Side-chain changes in a minibinder against a HigA2-like protein

The binder covered a mostly helical surface of a HigA2-like helix-turn-helix domain-containing protein from Gammaproteobacteria, where hydrophobic side chains lay among polar ones and two short stretches of loop.

Target sequence: MATHDTTIQHTTPANGNVFDDLGFPPLEANKLQLKAQLMVTITQWVNEHQLTQQQAAEQLEVSRPRVSDVVNGKIEKFTIDALVDMIEHTGQHVTMNVA

Starting minibinder, 85 residues: DMTPEERKLMLKIAAFLLVKIAIRRAGVDRKKAEKVRKQFFKDLEKVDTDKDIDRAFRKFLRKMRRLVIEKNGGGHPEVLKHFEL

Backbone model:
Amino acid sequence: MATHDTTIQHTTPANGNVFDDLGFPPLEANKLQLKAQLMVTITQWVNEHQLTQQQAAEQLEVSRPRVSDVVNGKIEKFTIDALVDMIEHTGQHVTMNVA
Amino acid sequence: DMTPEERKLMLKIAAFLLVKIAIRRAGVDRKKAEKVRKQFFKDLEKVDTDKDIDRAFRKFLRKMRRLVIEKNGGGHPEVLKHFEL
């Protein structure tokens, strides 16, 4: 009996890890995905509240150029710690699962 | 599921990383690479579906791959793999 472990997966889901699809090593791709999701969360918050970058900077307690870096996707300028700190200022709470 | 706007930002992040790789590892001219990235960002402003967003991203990848090949004559397979979705 063929097992499900031998089934070839042909699925390329639209919401998969784009960094894995682009050929980054799996560990790096997972970390990039996590950081990118945090940056997306901050950007969504800015957009949902219709904030200017200056208004967002005041609430996030960072400089305006720092907000610009987030919304323009400059991922290399951020650590996960920094992104979590920014999200906490929005009143949201970051939790993490380790599978 | 990721909304189209979330997908756009995710792909913008990928584009920044890929431009940096093309410049630093393959020696692509910074002004040429930034021009391609800026056009991709403009293309994203005009689309609203995952399908059209992905099409714009594949166009960006093709243009970037072309710059890498022009600079290196196809001799950078480790960099080129990043542009072959």
């Amino acid at each position: 009996m063929a097992t499900h472990d031998t089934t070839i997966q042909h699925t390329t889901p639209a919401n998969g890890n784009v960094f894995d699809d682009l050929g980054f090593p799996p560990l790096e791709a997972n970390k990039l995905q996590l950081k990118a999701q945090l940056m997306v969360t901050i950007t969504q918050w800015v957009n949902e509240h219709q904030l200017t970058q200056q208004q967002a900077a005041e609430q996030l307690e960072v400089s305006r150029p720092r907000v610009s870096d987030v919304v323009n996707g400059k991922i290399e300028k951020f650590t996960i710690d920094a992104l979590v700190d920014m999200i906490e200022h929005t009143g949201q709470h970051v939790t993490m699962n380790v599978a | 599921d990721m909304t189209p706007e979330e997908r756009k930002l995710m792909l913008k992040i990928a584009a920044f990383l890929l431009v940096k790789i093309a410049i630093r590892r393959a020696g692509v001219d910074r002004k040429k690479a930034e021009k391609v990235r800026k056009q991709f960002f403009k293309d994203l402003e005009k689309v609203d579906t995952d399908k059209d967003i992905d099409r714009a991203f594949r166009k960006f990848l093709r243009k970037m791959r072309r710059l890498v090949i022009e600079k290196n004559g196809g001799g950078h397979p480790e960099v080129l793999k990043h542009f072959e979705l």

Binder helix 1 lay across target residues F19, A36, V40 and I75, while helices 3 and 4 and the tail gathered around target L22. All structures and outcomes here are predictions from a structural model, plausible but never measured. Each candidate was built on and compared with the working design, the best one up to that point.

1. The L9->Y, A14->Y variant was predicted to be highly detrimental. In helix 1, L9 had rested on target V40 and T43, and A14 had grazed F19 and L22. The candidate could not be placed reliably on the target, so crowding by two large rings is only a possible explanation.

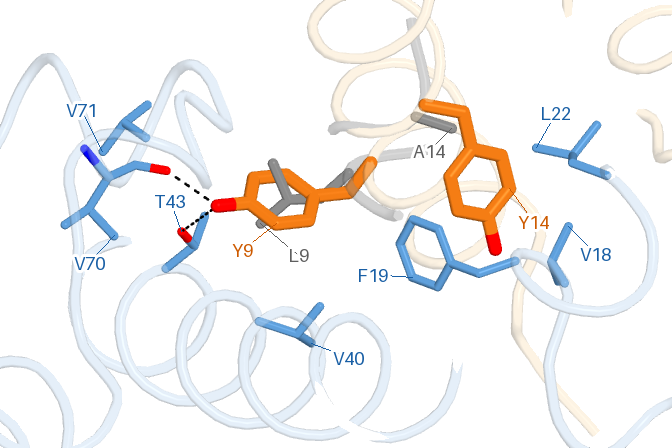
L9->Y and A14->Y near target F19, L22, V40 and T43, with old side chains gray, new ones orange and target residues blue. The close-ups each come from a single predicted structure, whose polar contacts are dashed; a bond that most other predictions lack is treated as absent in the text.

2. Under M10->A and K20->R, both in helix 1, predicted binding was worse. Methionine had packed against target F19 and A36, whereas alanine only brushed V18 and F19. Arginine made fuller contact with target E76, but binder L18 left target F24. Lost hydrophobic packing may have outweighed the gain.

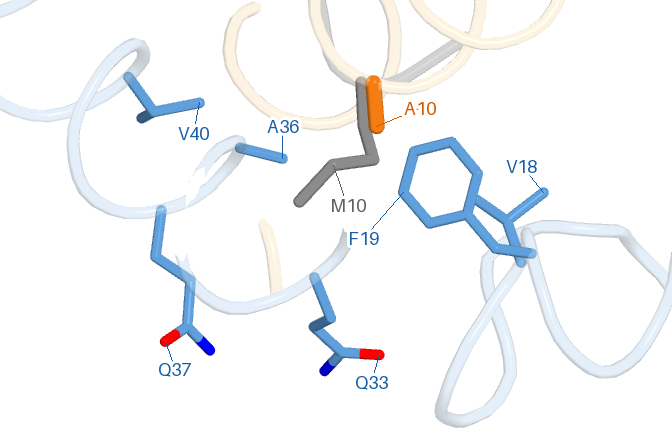
M10->A near target V18, F19 and A36.

3. After A14->L and H82->S, the modelled interface was less stable. Leucine reached target V18 and F19, and serine in helix 4 kept the hydrogen bond to the target's L22 backbone. However, the binder shifted, perhaps to accommodate leucine. It gained contacts with target M39 and N72, but binder L17 left target L32, and binder L18 and I21 left F24.

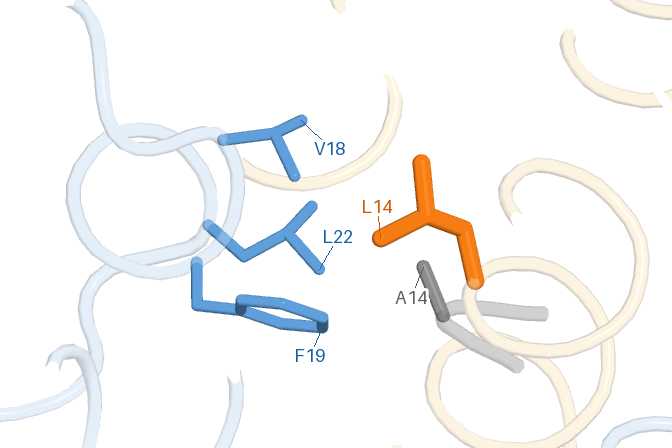
A14->L near target V18, F19 and L22.

4. With D1->T and L18->F, the candidate was expected to bind about as strongly as the working design, which was kept. Position 1, in the opening loop, had no lasting target contact either way. In helix 1, phenylalanine retained leucine's contact with target L22 but not F24. Elsewhere, new packing on target V18 may have offset losses that included binder H82's hydrogen bond.

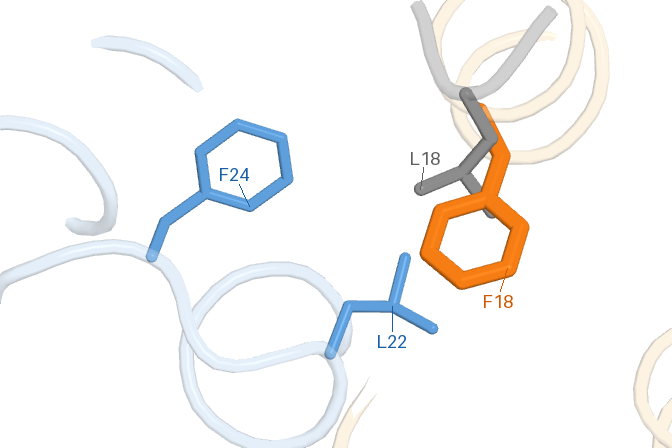
L18->F near target L22 and F24.

5. The L9->V, L11->E variant was computed to be roughly neutral and was not kept. The shorter valine held target V40 but lost T43. Binder L11 had only skimmed target V18, and glutamate found no steady partner, suggesting that neither lost helix 1 contact mattered much.

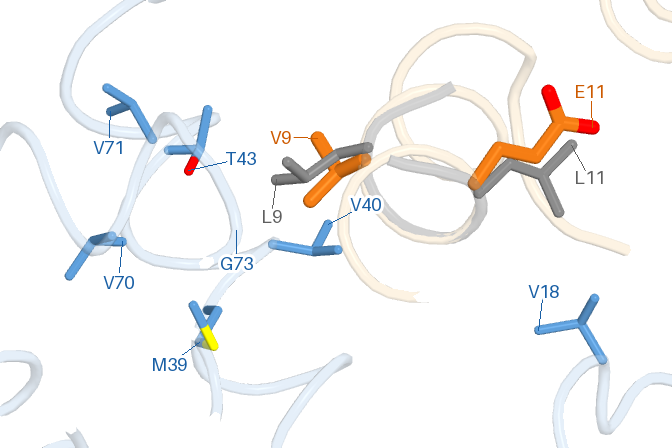
L9->V and L11->E near target V18, V40 and T43.

6. Under M10->H and L18->Y, predicted binding was far worse. Histidine kept contact with target F19 and A36 and added V18. Tyrosine hydrogen-bonded to the target's L22 backbone but gave up F24, while binder L61 and L85 lost target L22 and D21, respectively. Disturbed packing around target L22 was a plausible cause, though neither change was isolated.

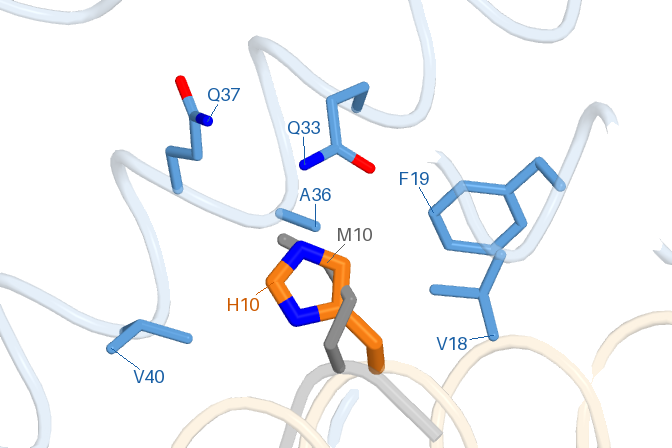
M10->H near target V18, F19 and A36.

7. After D1->E and L9->F, the modelled interface was about as stable as before, and the working design stood. Position 1 stayed unengaged. Phenylalanine added target M39 and V71 to leucine's contacts with V40 and T43, a reminder that touching more residues need not improve a design.

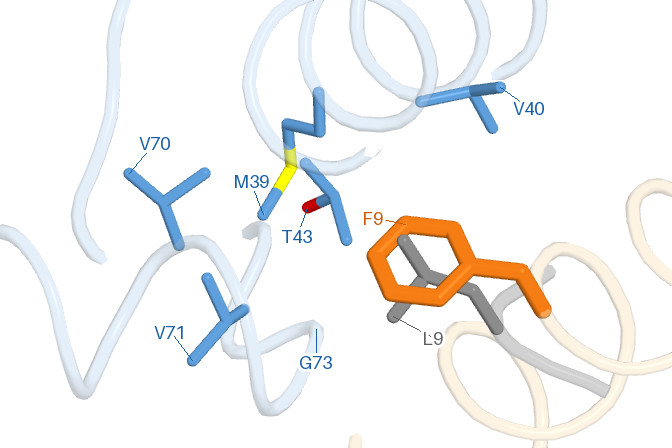
L9->F near target M39, V40, T43 and V71.

8. With L18->Y and D50->W, the candidate was expected to bind more weakly than the working design. Tryptophan in helix 3 reached the target's A14, where aspartate had made no steady contact. Tyrosine again lost target F24, binder H82 lost its hydrogen bond, and binder L85 left target D21 and L22. The recurring losses suggested that tyrosine fitted poorly at position 18.

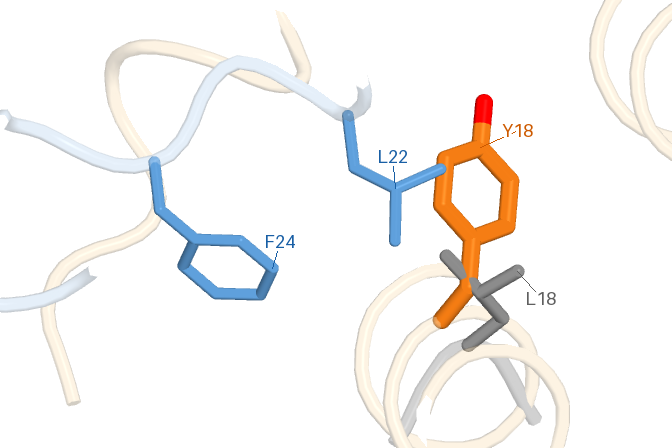
L18->Y near target L22 and F24.

9. The M10->R, F16->Y variant was predicted to make little difference and was set aside. Arginine traded packing on target F19 and A36 for a hydrogen bond to Q37. Further along helix 1, tyrosine kept target G73 and K74, left N72 and hydrogen-bonded to E76. Binder E6 lost its bond to target Q44. Gains and losses may have cancelled.

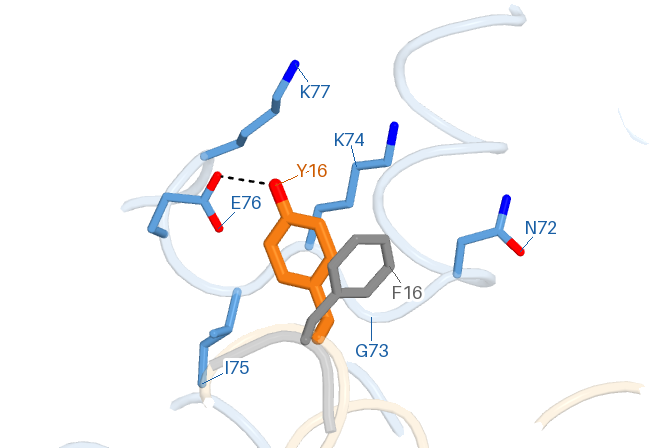
F16->Y near target N72, G73, K74 and E76.

10. Under I13->V and H82->V, computed binding was worse. In mid-helix 1, the smaller valine kept target F19, G73 and I75 but fell short of A36. Valine at 82 had no side-chain donor for the target's L22 backbone. Binder L18 and L61 also lost target F24 and L22, respectively, and either change could have been responsible.

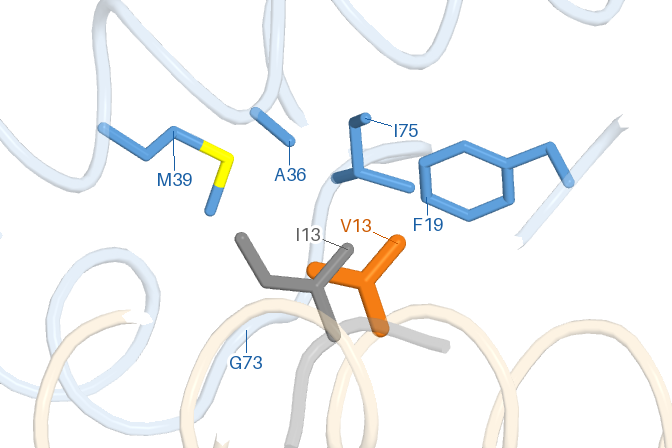
I13->V near target F19, A36, G73 and I75.

11. After D1->S and M10->H, the modelled interface was more stable, and this candidate became the working design. Serine, like aspartate, had no lasting target contact. Histidine kept target A36 but not F19, and binder H82 gained target G23. These small differences did not clearly explain the improvement, but the result cast further suspicion on L18->Y in candidate 6.

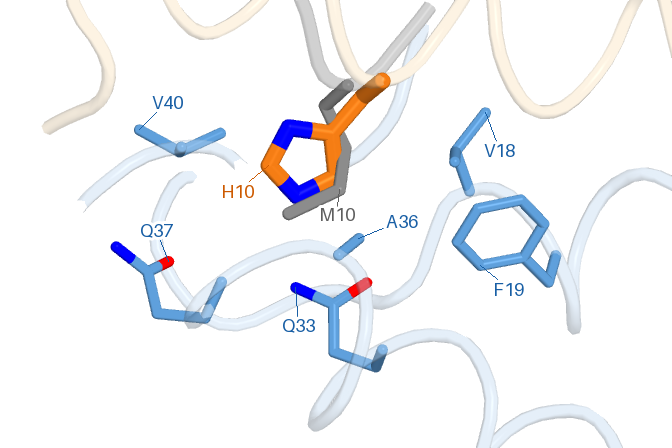
M10->H near target F19, A36 and Q37.

12. With E6->F and L9->F, the candidate was expected to bind far more weakly than the working design. Early in helix 1, E6 had packed on target V40 and Q44 and hydrogen-bonded to Q44; phenylalanine kept only V40. Binder F9 added target V71. Since F9 had been tolerated in candidate 7, the likelier problem was F6 or the pairing of two neighbouring rings.

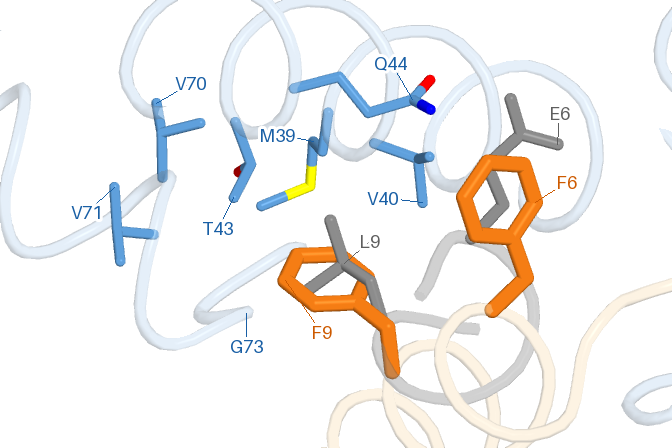
E6->F and L9->F near target V40, T43, Q44 and V71.

13. The H10->Q, I13->K variant was predicted to be severely detrimental. Position 10 moved from target A36 to V18, and position 13 exchanged target F19 for M39. The binder shifted, and its E6 lost target V40 and Q44. Placing lysine's charge in largely hydrophobic surroundings was probably costly, although glutamine may have contributed.

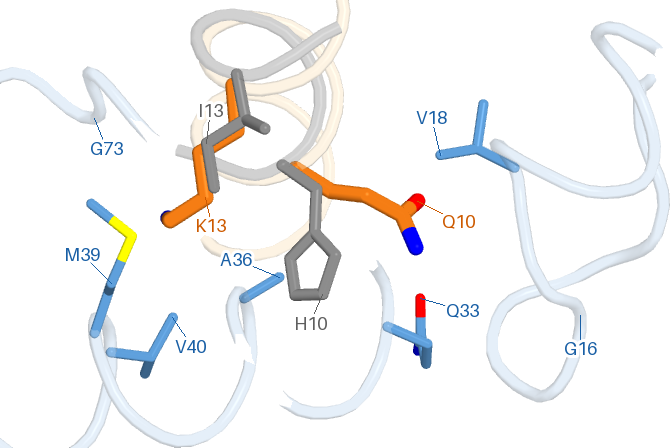
H10->Q and I13->K near target V18, A36, M39 and G73.

14. Under F16->Y alone, predicted binding was better, and the change was carried forward. Tyrosine kept target G73 and K74 and extended to E76, a polar patch that plausibly suited its hydroxyl. Binder H10, A14 and H82 gained target V40, F19 and F24, respectively. Binder E6 lost target V40 and Q44, so those contacts appeared dispensable here.

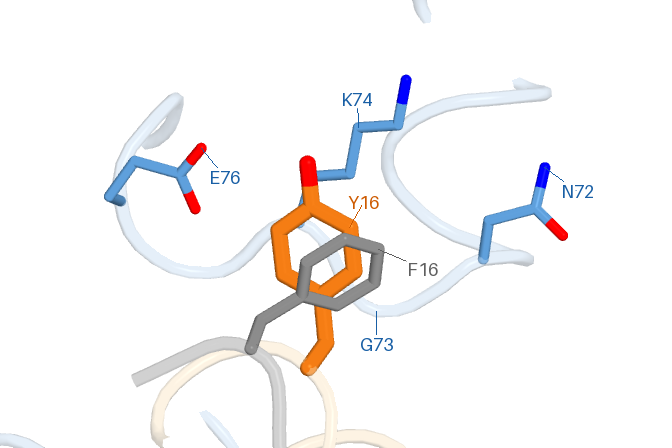
F16->Y near target G73, K74 and E76.

15. After L9->E and L17->D, the modelled interface was far less stable. In helix 1, L17 had nestled among target F19, F24, L32 and I75; aspartate retained only I75. Glutamate kept target V40 but lost T43, and binder H10 lost a hydrogen bond to target Q37. Both changes put charge against hydrophobic surface, probably at a steep cost in displaced water.

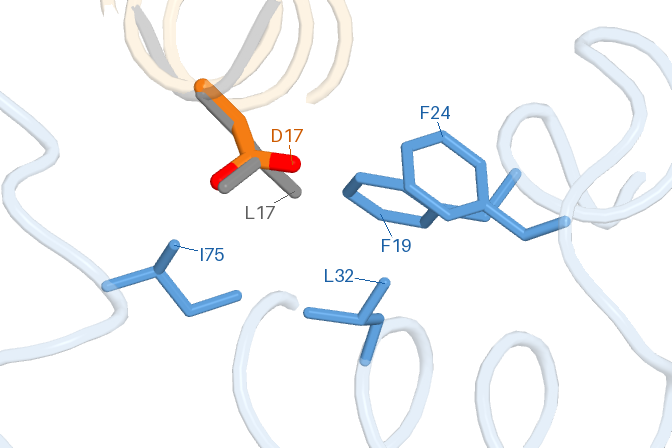
L17->D near target F19, F24, L32 and I75.

16. With H10->M and K20->V, the candidate was expected to bind more strongly than the working design, and replaced it. The restored methionine kept target A36 and V40 without histidine's hydrogen bond to Q37. Valine gave up lysine's salt bridge to target E76 and scarcely reached that residue. Binder E6 regained its bond to target Q44, but the contacts did not readily explain the gain.

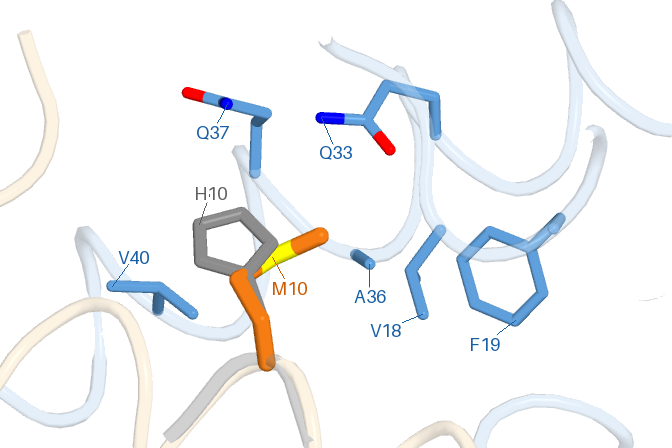
H10->M near target A36, Q37 and V40.

17. The H82->F variant was computed to be essentially inconsequential and was not adopted. Phenylalanine lost the hydrogen bond to the target's L22 backbone but still lay against F24, while binder I13 lost target G73. Ring packing apparently sufficed at position 82.

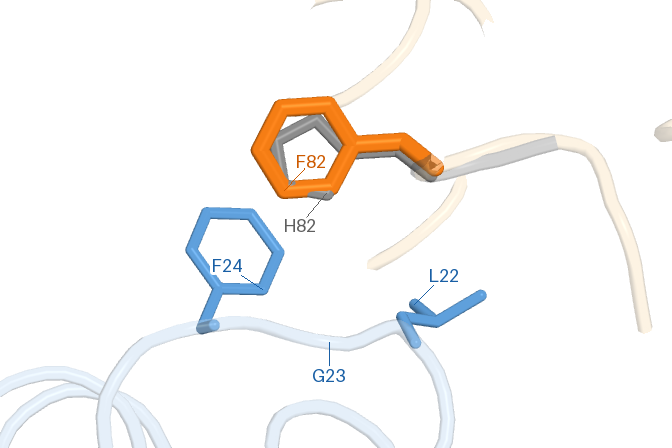
H82->F near target L22, G23 and F24.

18. Under L17->G, predicted binding was far worse. Leucine's packing on target F19, F24, L32 and I75 dwindled to a faint touch on F24, and binder L61 and H82 lost their packing on target L22 and F24, respectively. Glycine probably left a cavity and may also have loosened helix 1.

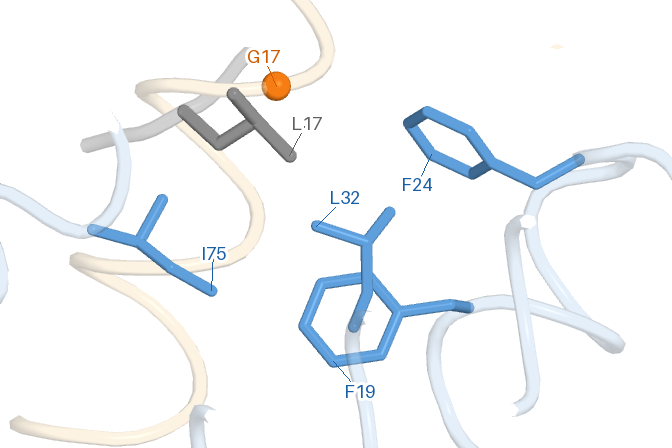
L17->G near target F19, F24, L32 and I75.

The best design was candidate 16, which differed from the start by D1->S, F16->Y and K20->V. It was predicted to be far better than the starting design, with a confidently modelled interface.

Final sequence: SMTPEERKLMLKIAAYLLVVIAIRRAGVDRKKAEKVRKQFFKDLEKVDTDKDIDRAFRKFLRKMRRLVIEKNGGGHPEVLKHFEL

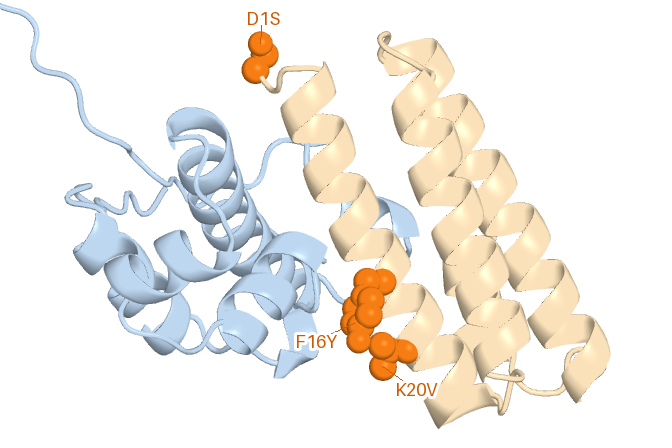
The final complex, with the target pale blue, the binder pale orange and side chains that differ from the start as orange spheres.

The predictions favored a hydrophobic face on binder helix 1: leucine at 17 for target F19, F24, L32 and I75, isoleucine at 13 for A36, G73 and I75, and leucine at 18 for L22 and F24. Binder I21, F57, L61 and L85 completed the cover over those last two target residues. At the polar edge, tyrosine at 16 was preferred beside target E76.

Other binder positions allowed more choice. Position 9 tolerated leucine, valine or phenylalanine, position 10 held methionine or histidine in improved designs, and position 82 accepted a histidine or phenylalanine ring. The predictions argued most directly against glycine at 17. On the less certain evidence of paired changes, they also disfavored charge at 13 or 17, large side chains at 14, tyrosine at 18 and phenylalanine at 6.